The target is an acyl-CoA thioesterase from a Rhodospirillaceae bacterium.

Target sequence: MSEDAEIDLTDPDSFEFWAVENIRIADTDMGGHINNTAIAGYVESGRVARLRTAMDQRGPGERWVIANVNIDFRAEAHPPGQVRIGTCLLKLGGKSVTLGAGIFKDDRCIATAHSVMVFLQGTDTAPIPDAVRQSLAAGPKV

Starting binder: RLRRAKIRVIVSETEDGRVDVYIMVTKGGKTKFKRINLKKKDLPKLDERFIGKIAEELLKEIDR

Folding the sequences together gives this model.
């Protein structure tokens, strides 16, 4: 057995939360490929939607900010159609969360990402509110 | 061989209430990066779409 027990973000079964985005004309380049800016936008959409499931009622000044993002572009993809955006919680800290993402077109993984988000109150880092932490830990509700 | 690209972004606080954002792109063994210094109050404006836009510029530099 190796130490590679980390979650495989290229595997759709790794994700408990899914979003769908229609591929827009603006998402493609002249070669007919979905461009990298659009793929980064799909990662963003998944992150925002997943965090919203745990933080529907935000207090004043409460926000998430990026501390780290890694995106691996794994395959080219083409319109038309939709992408499926898997997002999963990889780690829950006191002031931060780590999210994994997988972007899929036609059942093929085209990108994966890791994001570390830090919770702010105003301009300062702050502990994640207990209700938000509990909701994140429980996973997205049906 | 040159099918893959990677983006790495690191945000680090500096001593003056500001942050450094390093956006790094690697493709085919070549790496380009950009450093952006922001006030902490502007950090929420940093999102993946903005990062992707910078990454496209860096990829063009790699391919040049």

All structures and effects on binding here are computed, not measured, and may be mistaken.

## Mutant 1

What happens when the binder's second helix takes both I51→L and G52→R?

Predicted binding is far weaker, with no reliable pose. I51 only grazed target I66 and V69, while the backbone of G52 hydrogen-bonded to target T37. Arginine may not fit so close to the target, but the two effects cannot be separated.

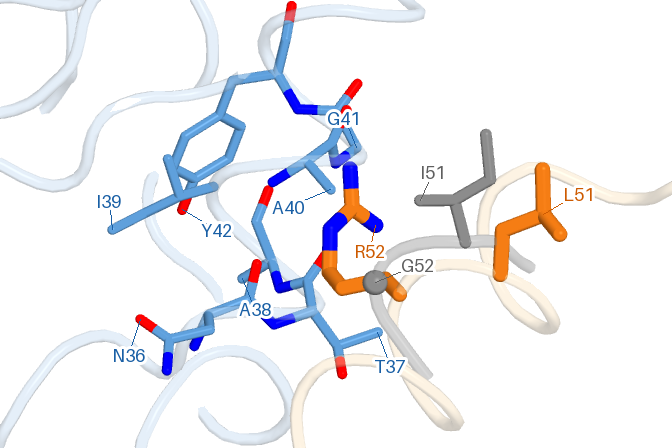
I51→L and G52→R overlaid on the earlier pose near target N36, T37 and A40, with old side chains gray, new ones orange and target residues blue. Dashes in these pictures mark polar contacts in a single prediction; the description keeps to bonds found in a majority of the models.

## Mutant 2

Does A5→V, in the binder's first strand, make a difference?

Predicted binding is essentially unchanged. Like alanine, valine packs against target F73 and hydrogen-bonds to it backbone to backbone, so the extra bulk appears to add little.

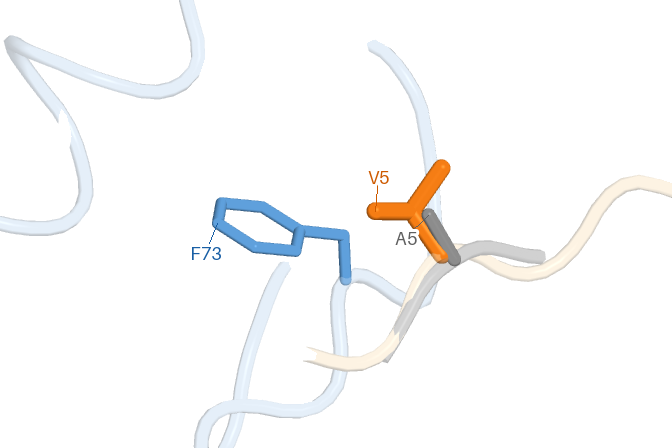
A5→V beside target F73.

## Mutant 3

How does E48→D, in the second helix, fare?

The modelled interface deteriorates sharply, and no dependable pose emerges. E48 lay against target A40, E44 and R47, forming a salt bridge with that arginine. Aspartate keeps the charge but is one carbon shorter, so reach probably matters.

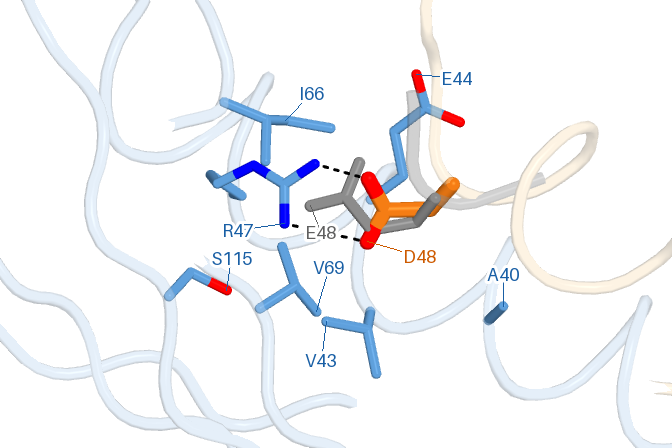
E48→D among target A40, E44, R47 and I66.

## Mutant 4

What follows from I10→T in the first strand?

Predicted affinity is much higher, and I10→T enters the running best. The contacts do not explain the gain: both residues merely brush target A67 and N68, and binder A5 even loses its packing on target F73.

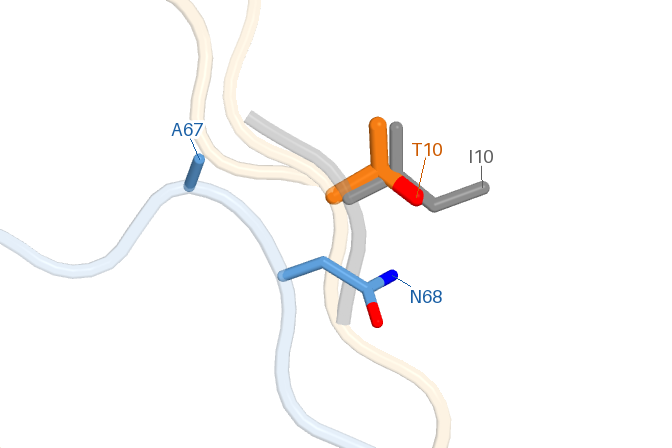
I10→T beside target A67 and N68.

## Mutant 5

What does K6→Y do in the same strand?

It leaves predicted affinity about level and is not kept. Lysine and tyrosine both rest against target D72, suggesting that a positive charge is dispensable here.

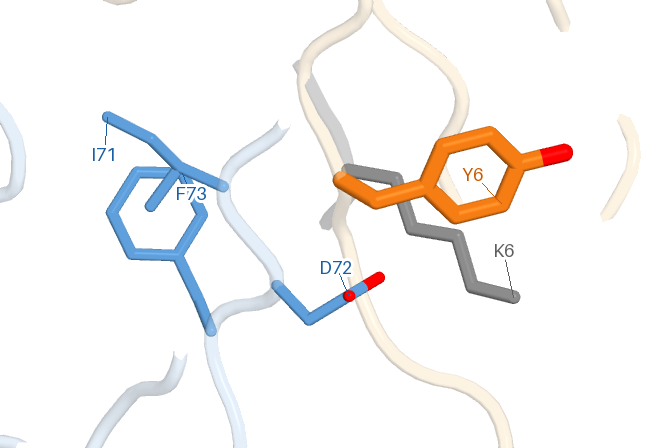
K6→Y near target I71, D72 and F73.

## Mutant 6

Does the charge reversal K41→D, in the first helix, matter?

Predicted binding stays much the same, so K41 remains. Lysine skims target T123, and aspartate skims both it and target R63, probably too lightly for charge to count. Binder K53 gains packing on target T37.

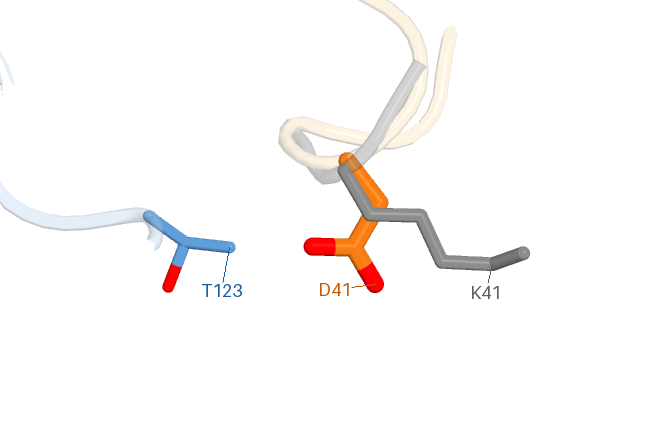
K41→D near target T123.

## Mutant 7

What is the effect of E48→H?

The modelled interface holds about steady, and the running best stands. Histidine gives up the salt bridge to target R47 and removes a like charge beside target E44. It hydrogen-bonds to E44 and packs on it, A40 and G41. Binder T10 gains a hydrogen bond to target N68, while I7, V9 and D47 lose packing. These changes may cancel out.

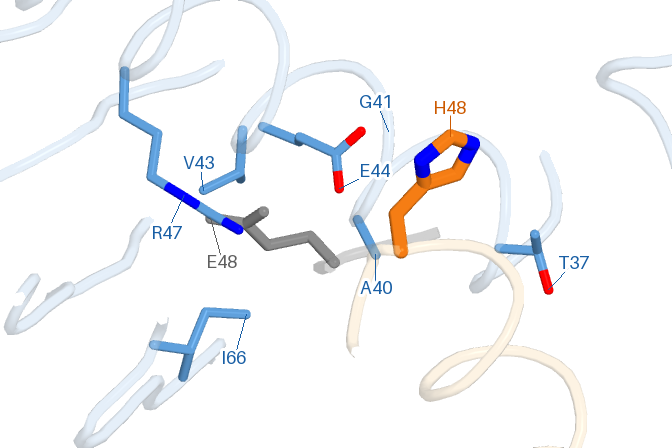
E48→H among target A40, G41, E44 and R47.

## Mutant 8

How does I7→L, in the first strand, compare?

This mutant is predicted to bind better and becomes the running best. Leucine keeps the backbone pairing with target I71 and the packing on I71 and F73, while binder A5 regains its packing on F73. Moving the branch away from the backbone may suit this hydrophobic patch.

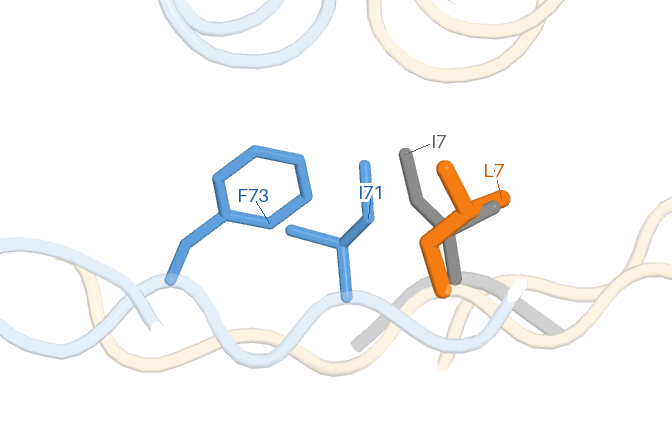
I7→L against target I71 and F73.

## Mutant 9

What comes of R4→G, in the loop before that strand?

Predicted binding is reduced. Arginine made only glancing contact with target F73 and R74. Glycine adds a backbone hydrogen bond with F73, but binder R3 loses its packing on target E76. A more flexible loop may be the cost.

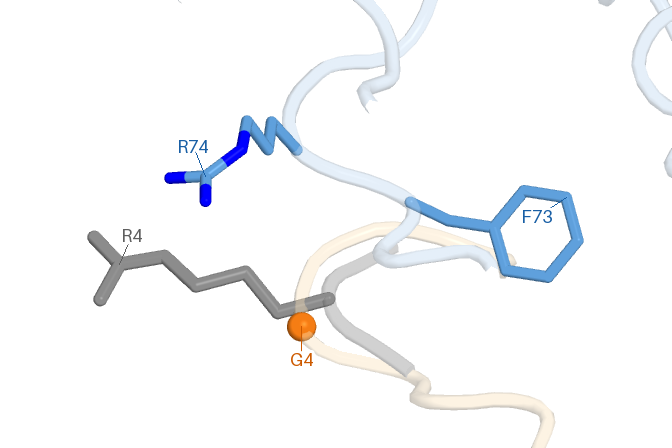
R4→G near target F73 and R74.

## Mutant 10

How do V11→I in the first strand and G52→A in the second helix fare together?

Predicted affinity is far lower. Isoleucine adds packing on target I66 but loses valine's backbone pairing with A67. Alanine presses on target T37, where glycine made a hydrogen bond. Binder L7 also loses its packing on target F73, and R8 its salt bridge to target D72. Either larger side chain could be shifting the binder.

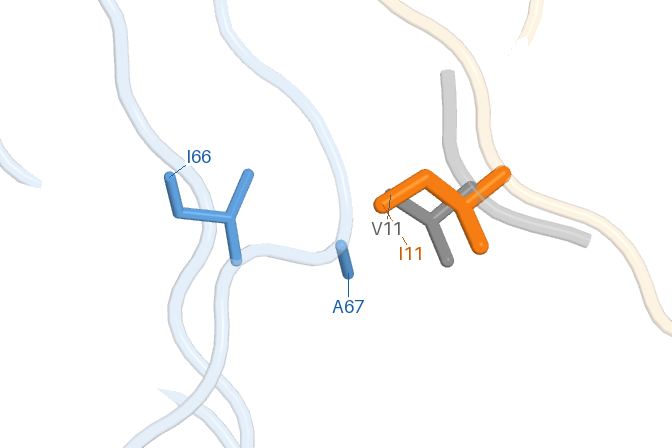
V11→I beside target I66 and A67.

## Mutant 11

What about R4→Q combined with G52→L?

The pair is predicted to bind much worse. Glutamine, like arginine, scarcely reaches target F73 and R74. Leucine packs on target N36 and T37, but the backbone hydrogen bond to T37 disappears, and binder L7, D47 and E48 lose packing. Crowding at position 52 is the likelier cause, though it is not tested alone.

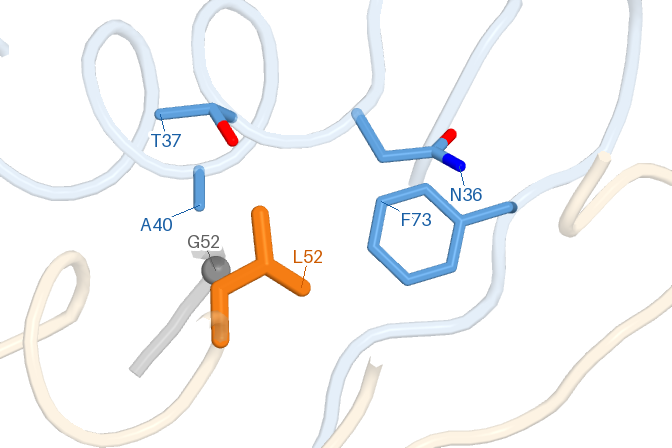
G52→L near target N36, T37 and A40.

## Mutant 12

What does L7→S do?

Predicted binding is greatly reduced. Serine preserves the backbone pairing with target I71 but, being small and polar, loses leucine's packing on I71 and F73. The R8 salt bridge to target D72 and the G52 bond to target T37 also go. Backbone pairing alone seems insufficient here.

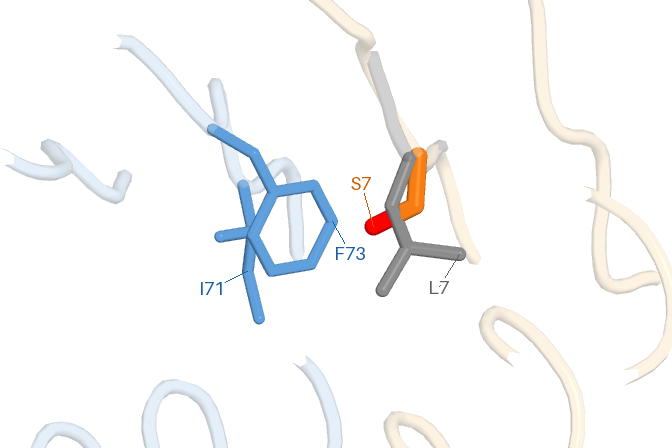
L7→S beside target I71 and F73.

## Mutant 13

And L7→P?

The modelled interface deteriorates severely, leaving no credible pose. Leucine both packed on the target and paired with the backbone of its I71. Proline has no amide hydrogen to donate and distorts strands, so it probably disrupts that pairing.

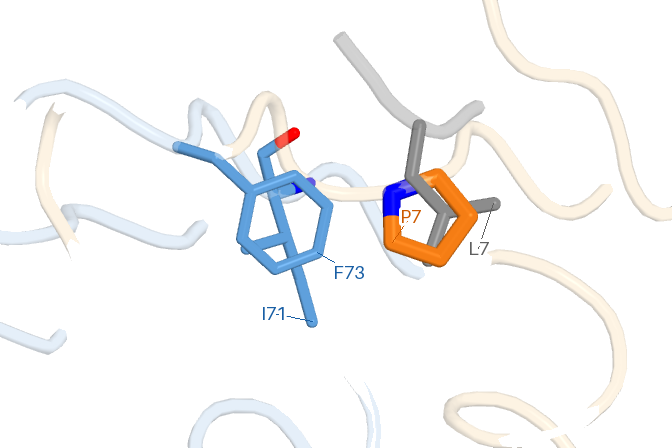
L7→P overlaid on the earlier pose beside target I71 and F73.

## Mutant 14

How does R49→Q, in the second helix, turn out?

Predicted binding is weaker. The backbone of R49 hydrogen-bonded to target E44, whereas glutamine only grazes E44 and T37. Binder R3 also loses its packing on target E76. A positive charge may help seat the helix near target acids such as E44 and D27.

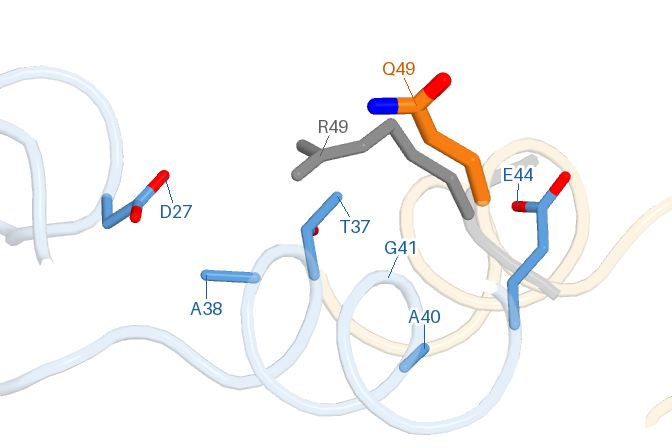
R49→Q near target D27, T37 and E44.

## Mutant 15

What results from the two loop mutations R4→K and D47→E?

Predicted affinity is lower. Lysine hardly touches target F73, and glutamate loses aspartate's packing on target E44. Binder R49 trades its bond to E44 for a salt bridge with target D27, but nears the like-charged target R24. Binder R8 loses its salt bridge to target D72. Neither mutation can be singled out.

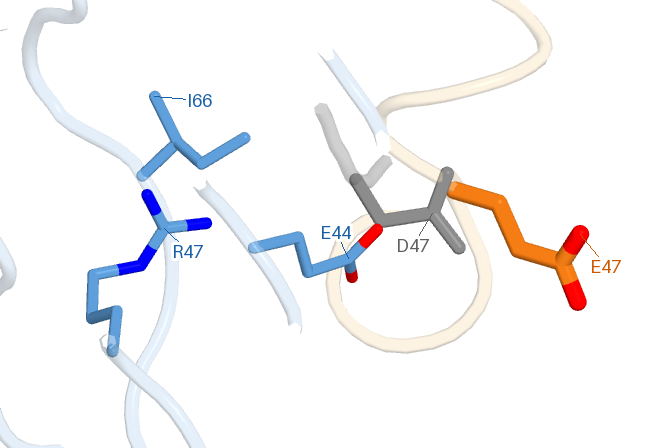
D47→E near target E44, R47 and I66.

## Mutant 16

Does R4→H change the picture?

Predicted binding is about the same, and the mutation is not adopted. Histidine packs on target R74 and hydrogen-bonds to its backbone, where arginine only brushed past. Binder R49 comes close to target R24, a repulsion that may offset this.

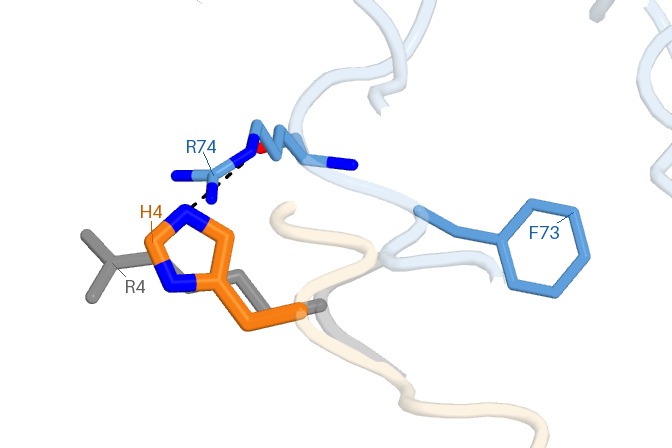
R4→H beside target F73 and R74.

## Mutant 17

What happens with D47→R and E48→M together?

The modelled interface improves, and both mutations join the running best. Binder D47 sat against the like-charged target E44, and arginine makes a salt bridge there instead. Methionine gives up the salt bridge to target R47 but keeps the packing on A40, E44, I66 and V69 without repelling E44. Binder R49 gains a salt bridge to target D27, while R8 loses its own to target D72. Relief of repulsion plausibly helps, though neither mutation earns the credit alone.

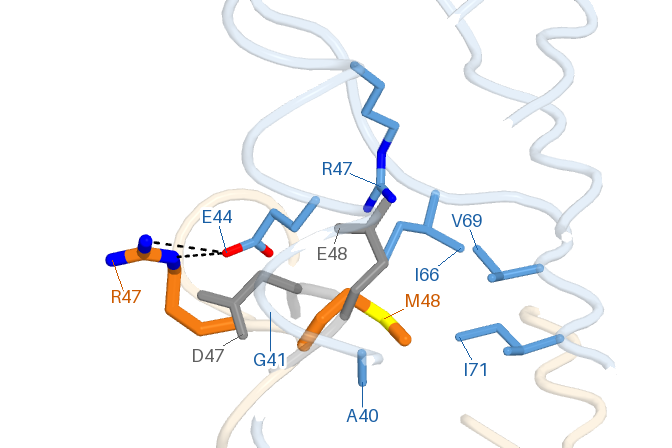
D47→R and E48→M near target A40, E44, R47, I66 and V69.

## What the target wants

The best design overall carries I7→L, I10→T, D47→R and E48→M, and is predicted to bind far better than the start.

Final binder: RLRRAKLRVTVSETEDGRVDVYIMVTKGGKTKFKRINLKKKDLPKLRMRFIGKIAEELLKEIDR

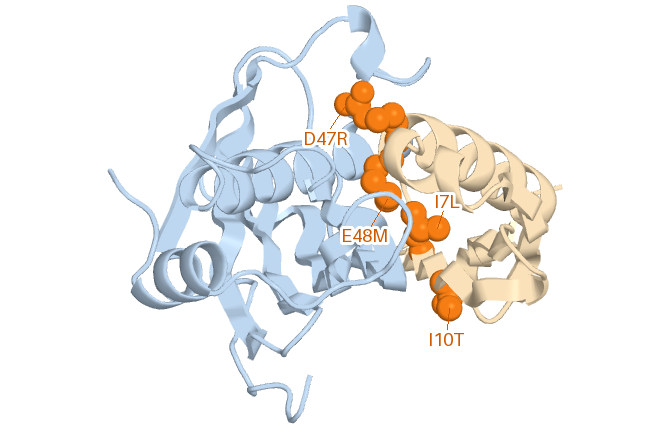
The final complex, with the target pale blue, the binder pale orange and the side chains that differ from the start as orange spheres.

The predictions favor a binder strand whose positions 5, 7, 9 and 11 pair with the backbone of target F73, I71, V69 and A67. Position 7 needs a hydrophobic side chain, with leucine the best tried. Position 10 prefers threonine, which hydrogen-bonds to target N68 in the final model. Binder L43 and P44 cover target V65, though neither is varied.

Around target E44, the models favor arginine at binder positions 47 and 49, and a side chain at 48 long enough to pack on target A40, I66 and V69, with no need for a negative charge. Glycine looks safest at 52, against target T37, although every replacement comes with a second mutation. Binder positions 5, 6 and 41 tolerate the changes tried.

The predictions argue against serine or proline at 7, aspartate at 48, glutamine at 49, glycine at 4 and, less certainly, added bulk at 52.